Designing a minibinder for a Comamonas ABM domain-containing protein

The binder covers a mostly helical surface on its target, an ABM domain-containing protein from Comamonas. Two helical stretches and an adjoining loop residue present hydrophobic side chains among polar and charged ones.

Target sequence: MVCSAHPRRPGLTEPLNLIVTLQPRAGCLPDVVSTLTTLAQASRQEAGCLRYDVAVGKELVYLFEAWTDRQALAAHEKEAHFVLGVAALNRLCESQRVEFVEWQGPG

Starting binder, 80 residues: GESLIEKIERIADRMLEMILKDNPGLNADISDEEFEEYLKKKGYVEKIQRQLRKIGFKASLKSVKIGLIAYYKVFVRSRQ

Here is the predicted structure of the unmutated complex.
């Protein structure tokens, strides 16, 4: 039996889509936004980054990510800006939730 | 044992303590651009890159610099 994985079509890659929801600690909303804005500038330049967008609600911050594949996401998680950014966000936020999603509707 | 992320955070904290000691006028209110100028002094980014490599974490100078810019405000404010 072949140890199977979904073959990828030539020229097309099914993206990995993430929504990150961040709950800042009291008084930390501006610092969470600043940290994510700095990280977004670096992350958007990474090979395989299709989306890295920050949205600010009244009390929560949202990060919308898309990566060409799992290997691209894994490479992102090995960057110093990711590790130091996560260390900063851990200190600024009460909670963080990561959810892998499938966008519904025409692209 | 200490995780890789905890080791990286400890290295970053130690470097930021050195930068603060070397630059006593530095505070949380400086701009990212001003902080970047402090990072250029004495090769701080290169120093942290070398420390990260010693623990098996390979990182570009650009990525280390951006990571420090993202982290310094949190670090400085925790000390005030």
């Amino acid at each position: 039996m072949v140890c199977s994985a979904h073959p990828r079509r030539p020229g097309l890659t099914e993206p990995l889509n993430l929504i990150v929801t961040l709950q800042p600690r009291a008084g930390c909303l501006p610092d969470v936004v600043s940290t994510l804005t700095t990280l977004a500038q670096a992350s958007r330049q990474e090979a395989g980054c299709l989306r890295y967008d920050v949205a600010v609600g009244k009390e929560l911050v949202y990060l919308f990510e898309a990566w060409t594949d799992r290997q691209a996401l894994a490479a992102h998680e090995k960057e110093a800006h990711f590790v130091l950014g996560v260390a900063a966000l851990n200190r600024l936020c009460e909670s963080q939730r990561v959810e892998f999603v499938e966008w519904q509707g025409p692209g | 044992g200490e995780s890789l992320i905890e080791k990286i955070e400890r290295i970053a904290d130690r470097m930021l303590e050195m930068i603060l000691k070397d630059n006593p006028g530095l505070n949380a209110d400086i701009s990212d651009e001003e902080f970047e100028e402090y990072l250029k002094k004495k090769g701080y980014v290169e120093k942290i890159q070398r420390q990260l490599r010693k623990i098996g974490f390979k990182a570009s100078l650009k990525s280390v610099k951006i990571g420090l810019i993202a982290y310094y405000k949190v670090f400085v404010r925790s000390r005030q």

One target stretch includes Asp31, Thr38 and Ala42; the other includes His81, Val83, Leu84 and Arg91. Binder helix 4 contacts both, while helix 1 and a loop meet the second. All structures and outcomes here are computational predictions, not measurements. Each round makes replacements in the best design so far, called the reference.

Round 1. Problem: Binder Arg77, in helix 4, forms a salt bridge with target Asp31. What does R77K do? Solution: Predicted affinity is essentially unchanged, and the starting design remains the reference. Lysine also pairs with Asp31, suggesting that either positive side chain serves.

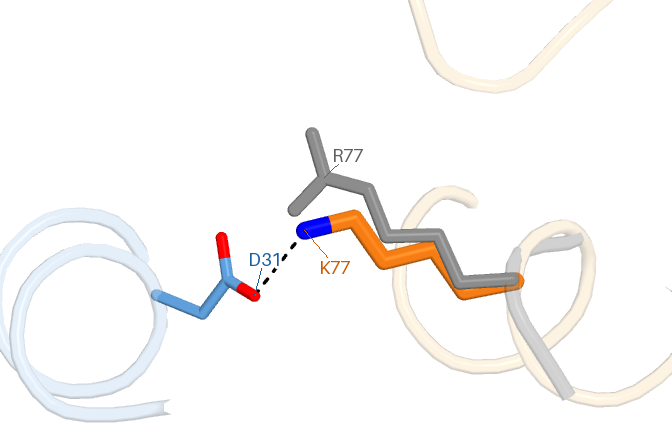
R77K beside target Asp31, with the old side chain in gray, the new one in orange and target residues in blue. Dashes in these pictures mark polar contacts in a single prediction; some don't hold up in repeat predictions, and the text doesn't count them.

Round 2. Problem: In binder helix 4, Ser63 hydrogen-bonds to target Glu79 and His81 and to the backbone of Ala80 and His81. Val64 grazes target Ala80 and Leu84, and Phe75 grazes target Arg91. What follows from S63N, V64I and F75L? Solution: Predicted affinity decreases sharply, and the set is discarded. Asn63 bonds to Glu79 but only rests against His81, Ile64 remains marginal, and Leu75 has no lasting contact. The lost serine bonds are a plausible cause, though no replacement is isolated.

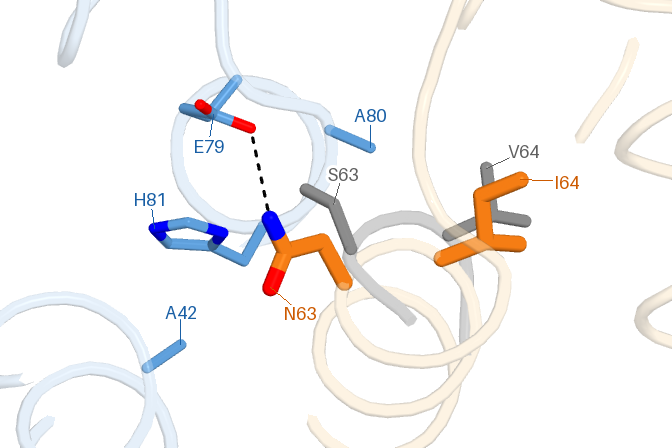
S63N and V64I with target Ala42, Glu79, Ala80 and His81.

Round 3. Problem: Binder Leu68, in helix 4, lies against target Leu84. How does L68S fare? Solution: A large decrease in predicted affinity means leucine stays. The variant cannot be placed reliably on the target, so its contacts are unknown. Small, polar serine probably removes hydrophobic support for the interface or the fold.

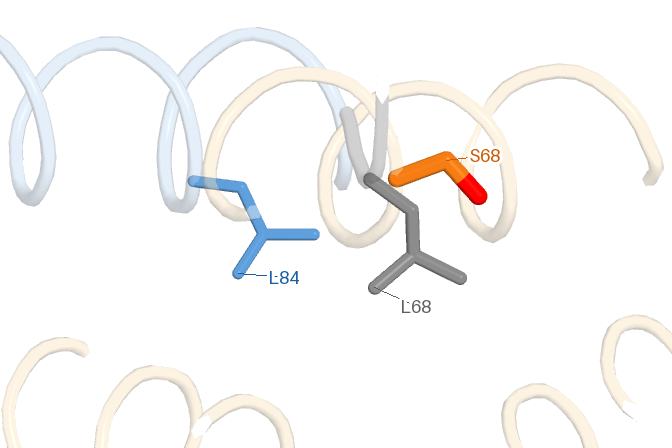
L68S, overlaid on the reference's pose, with target Leu84.

Round 4. Problem: Along binder helix 4, Ser63 bonds to target residues 79–81, Ile66 contacts target Ala42 and His81, and Lys73 brushes target Ser34. What happens with S63H, I66Q and K73N? Solution: Predicted affinity decreases steeply, and the reference stands. No dependable binding arrangement emerges. Disturbed packing and bonding around target His81 may be responsible, but the effects cannot be separated.

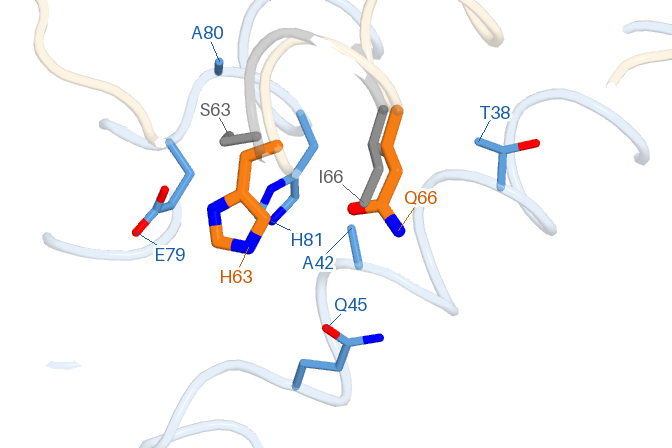
S63H and I66Q with target Thr38, Ala42, Gln45, Glu79, Ala80 and His81.

Round 5. Problem: Binder Ile8, in helix 1, sits against target Val83 and Leu84. What is the effect of I8V? Solution: Predicted affinity increases, and this variant becomes the reference. Val8 keeps both partners, binder Ile5 gains contact with target Val86 and Ala87, and binder Glu9 forms a salt bridge with target Arg91. The shorter side chain may let helix 1 settle closer.

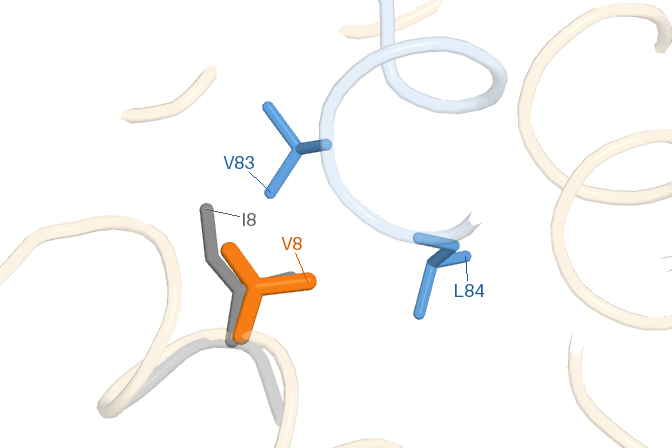
I8V with target Val83 and Leu84.

Round 6. Problem: In binder helix 1, Ile5 touches target Val83, Val86 and Ala87, and Val8 touches target Val83 and Leu84. Val74, in helix 4, meets target Ala88, Arg91 and Leu92. What do I5M, V8W and V74D do together? Solution: They decrease predicted affinity and are dropped. Met5 loses Ala87, Trp8 adds packing and a hydrogen bond to the backbone of target Ala80, and Asp74 loses Ala88 while forming a salt bridge with Arg91. Bulk at position 8 or charge in a partly hydrophobic patch may outweigh the added contacts.

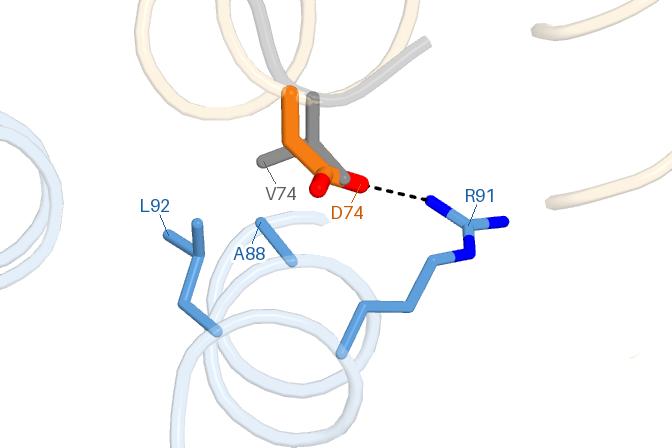
V74D with target Ala88, Arg91 and Leu92.

Round 7. Problem: Binder Ile5 contacts target Val83, Val86 and Ala87, Lys40 in helix 2 has no regular target partner, and Ala70 in helix 4 touches target Thr38. How does the combination I5P, K40R and A70M fare? Solution: Predicted affinity increases, and all three replacements enter the reference. Pro5 only skims Val83, and Arg40 stays off the interface. Met70 reaches target Thr35, Thr38, Leu39, His81 and Gly85. Its flexible hydrophobic chain probably helps by filling space between the target helices, although it is not tested alone.

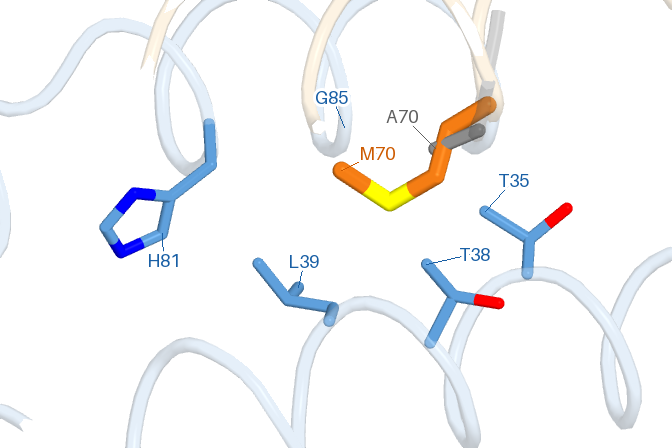
A70M with target Thr35, Thr38, Leu39, His81 and Gly85.

Round 8. Problem: Binder Pro5 skims target Val83, and loop residue Phe57 covers target Lys78, Glu79, Ala80 and Val83. Tyr71, in helix 4, lies on target Leu84, Ala87, Ala88 and Arg91, hydrogen-bonding to the last. What comes of P5K, F57V and Y71F? Solution: Predicted affinity decreases, so none is kept. Lys5 meets target Val86, Val57 loses Lys78 and Glu79, and Phe71 loses Leu84 and the hydrogen bond. Binder Lys58 picks up target Lys78 and Glu79, apparently without making up for the losses.

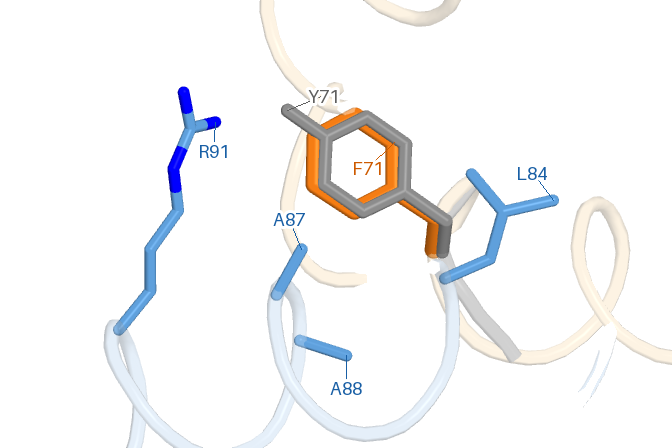
Y71F with target Leu84, Ala87, Ala88 and Arg91.

Round 9. Problem: Binder Val8 touches target Val83 and Leu84, Asp13 in helix 1 forms a salt bridge with target Arg91, and Ser63 bonds to target residues 79–81. What results from V8M, D13W and S63W? Solution: The reference is retained, since predicted affinity decreases. The binder shifts: Met8 meets target Phe82, Val83 and Val86, Trp13 has no stable partner, and Trp63 lies on target Gln41 and Ala42. Binder Ile66 also loses its packing. Tryptophan may be too large for the serine's site, though the missing salt bridge could matter too.

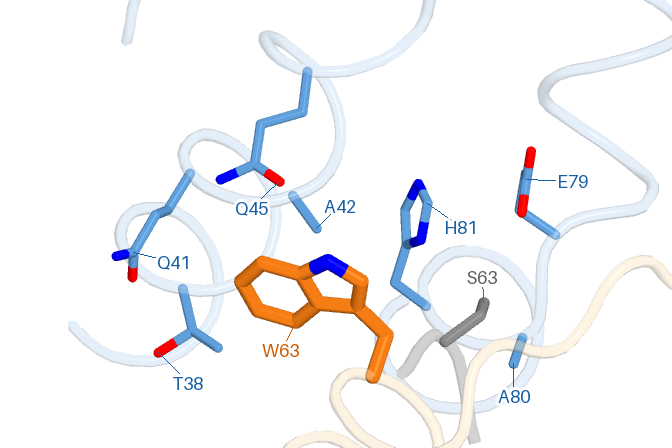
S63W with target Thr38, Gln41, Ala42, Gln45, Glu79, Ala80 and His81.

Round 10. Problem: Binder Lys73, in helix 4, now hydrogen-bonds to target Ser34. What does K73R change? Solution: Predicted affinity holds about level, and lysine is retained. Arg73 makes no consistent target contact, which suggests that the bond to Ser34 contributes little.

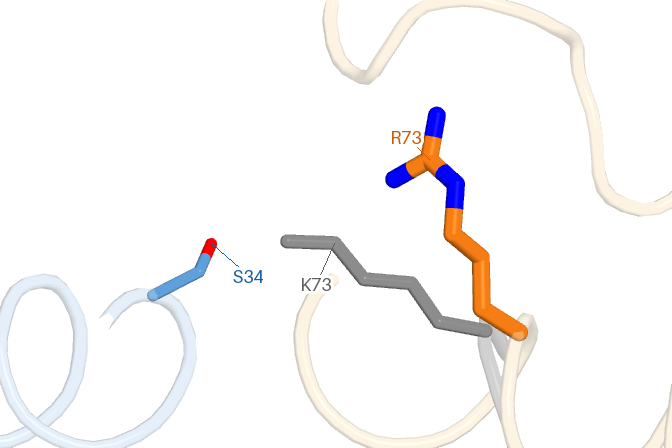
K73R with target Ser34.

Round 11. Problem: Binder Ile66, in helix 4, rests on target Ala42 and His81. How does I66T compare? Solution: There is little change in predicted affinity, and the reference stays. Thr66 keeps His81 but loses Ala42, while binder Lys62 gains a hydrogen bond to target Gln45. Either the lost contact is minor or the new bond offsets it.

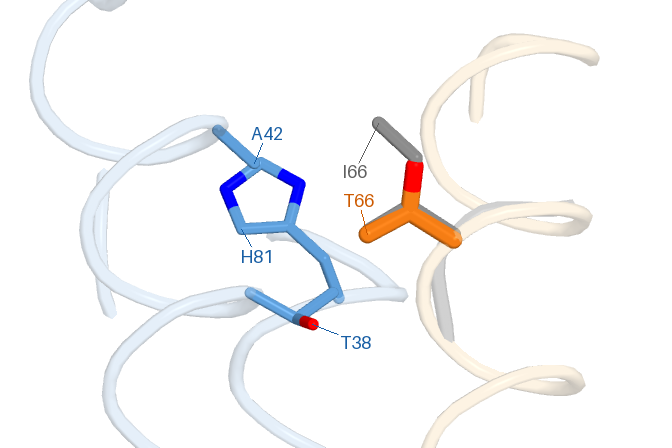
I66T with target Thr38, Ala42 and His81.

Round 12. Problem: Binder Ser63 hydrogen-bonds to side chains and backbone across target residues 79–81. What does S63L do alone? Solution: Predicted affinity decreases greatly, so serine remains. Leu63 touches target His81 without any of those bonds, and binder Ile66 loses its own contact with His81. The site appears to need both a hydroxyl and a small side chain, and leucine supplies neither.

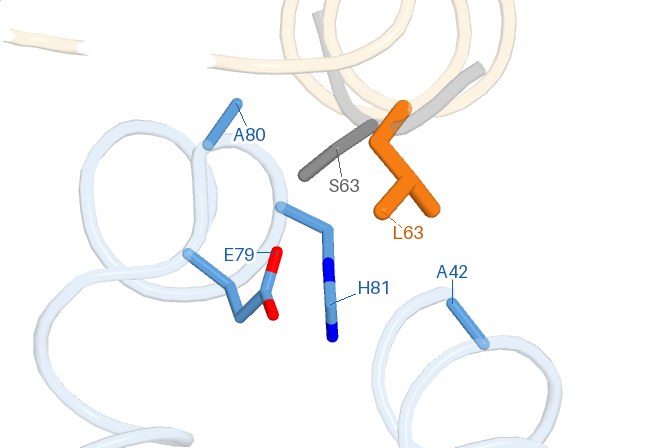
S63L with target Ala42, Glu79, Ala80 and His81.

Round 13. Problem: Binder Glu9, in helix 1, touches target Ala87 and pairs with Arg91. Ser63 bonds to target residues 79–81, and Met70 spans the target helices. What is the outcome of E9A, S63T and M70N? Solution: The set brings a large decrease in predicted affinity and is discarded. Ala9 hardly reaches Ala87, and Thr63 merely leans on target His81. Asn70 retains only target Thr35 and Thr38, bonding to the Thr35 backbone. Threonine's extra methyl may keep its hydroxyl out of position, but any of the three could contribute.

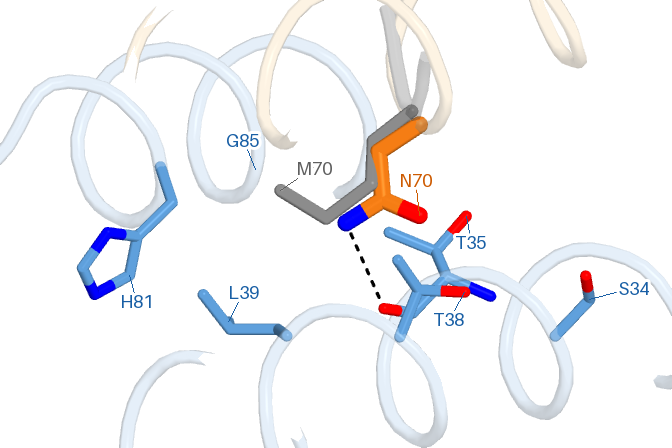
M70N with target Ser34, Thr35, Thr38, Leu39, His81 and Gly85.

Round 14. Problem: Binder Leu52, in helix 3, has no persistent target contact. Val64 grazes target Ala80 and Leu84, and Ile66 touches target Ala42 and His81. What follows from L52F, V64I and I66T? Solution: Predicted affinity is much the same, and the reference is kept. Phe52 stays off the interface, Ile64 remains peripheral, and Thr66 contacts only His81. Isoleucine thus seems tolerated at position 64, making it a less likely cause of the decrease in round 2.

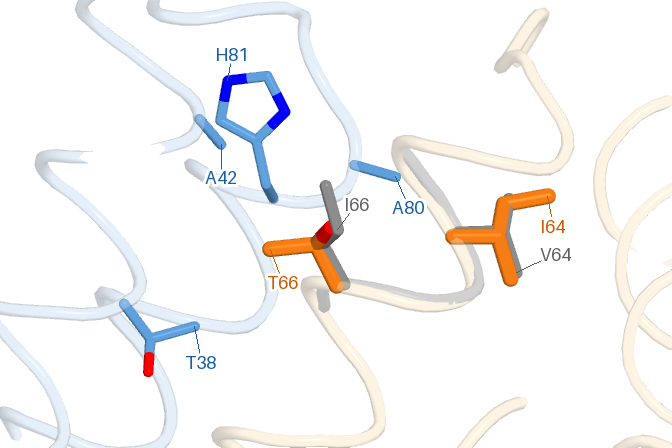
I66T and V64I with target Thr38, Ala42, Ala80 and His81.

Round 15. Problem: Binder loop residue Lys58 brushes target Lys78, and Ser63 bonds to target residues 79–81. Tyr71 covers target Leu84, Ala87 and Ala88 and bonds to Arg91. How do K58Q, S63K and Y71H fare? Solution: Predicted affinity decreases sharply, and none is carried forward. Gln58 loses contact, and Lys63 trades the serine's hydrogen bonds for packing and a salt bridge with target Glu79. His71 keeps the Arg91 bond but loses Leu84 and Ala88. Charge pairing seems unable to offset the combined losses.

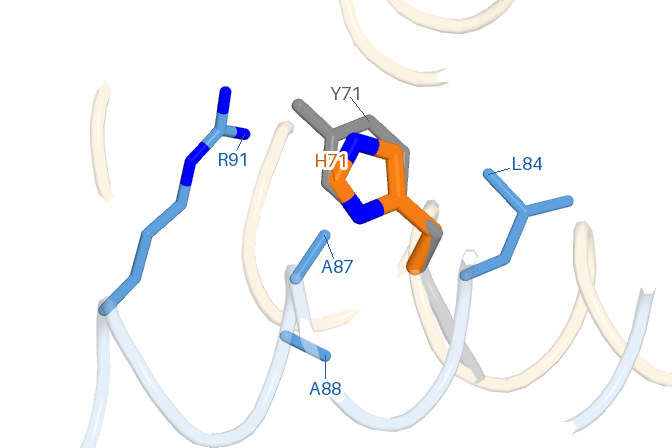
Y71H with target Leu84, Ala87, Ala88 and Arg91.

Round 16. Problem: Binder Val64, in helix 4, lightly touches target Ala80 and Leu84. What is the effect of V64G? Solution: Predicted affinity decreases steeply, and valine stays. Gly64 has the same faint contacts, so these do not explain the result. Glycine may destabilize the helix next to binder Ser63 or weaken the binder's internal packing, both of which isoleucine could preserve.

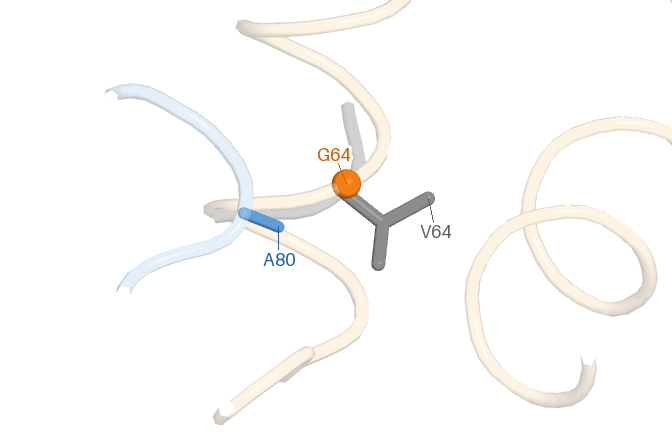
V64G with target Ala80.

Round 17. Problem: Binder Glu9 touches target Ala87 and pairs with Arg91, and Phe57 covers target residues 78–80 and Val83. Tyr71 meets target Leu84, Ala87, Ala88 and Arg91. What happens with E9P, F57Y and Y71E? Solution: A decrease in predicted affinity leaves the reference in place. Pro9 touches Val83 and Ala87 but has no salt bridge. Tyr57 bonds to the target backbone at 78–80 but loses Val83, and Glu71 pairs with Arg91 but loses Ala87 and Ala88. The new polar contacts may not repay the lost packing, and proline may distort helix 1.

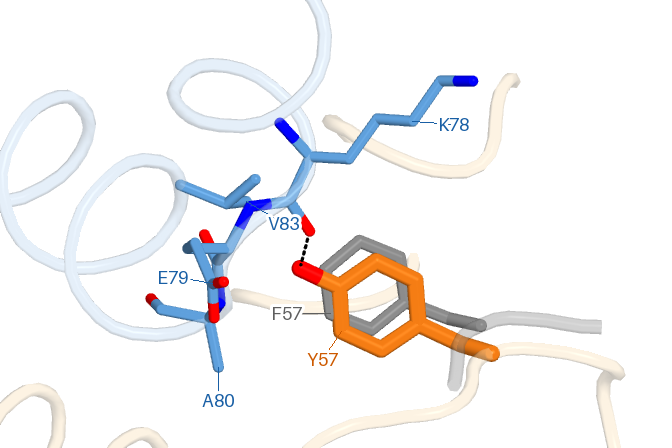
F57Y with target Lys78, Glu79, Ala80 and Val83.

The best design overall is the reference from round 7, which carries I5P, I8V, K40R and A70M. Its predicted affinity is far higher than that of the starting design, and its interface is modelled with confidence.

Final sequence: GESLPEKVERIADRMLEMILKDNPGLNADISDEEFEEYLRKKGYVEKIQRQLRKIGFKASLKSVKIGLIMYYKVFVRSRQ

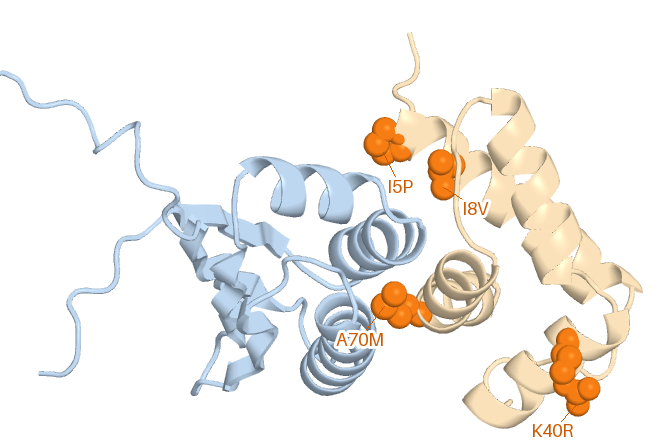
The final complex, with the target in pale blue, the binder in pale orange and side chains that differ from the start as orange spheres.

Against this target, the predictions favor serine at binder position 63, hydrogen-bonded to target Glu79, Ala80 and His81. Every variant that replaces it has lower predicted affinity, though only leucine is tested alone. They also favor hydrophobic cover of target Val83 and Leu84, with a compact valine at binder position 8 and leucine retained at 68.

Combined replacements give less direct support for methionine at binder position 70 between the target helices, phenylalanine at 57, tyrosine at 71 and valine at 74. The same holds for acidic residues at 9 and 13 facing target Arg91. There is some freedom elsewhere in the binder, with threonine tolerated at 66, arginine at 73 and lysine at 77.

The predictions disfavor larger side chains at binder position 63, glycine at 64 and serine at 68. They also suggest caution about giving up hydrophobic packing to gain a salt bridge.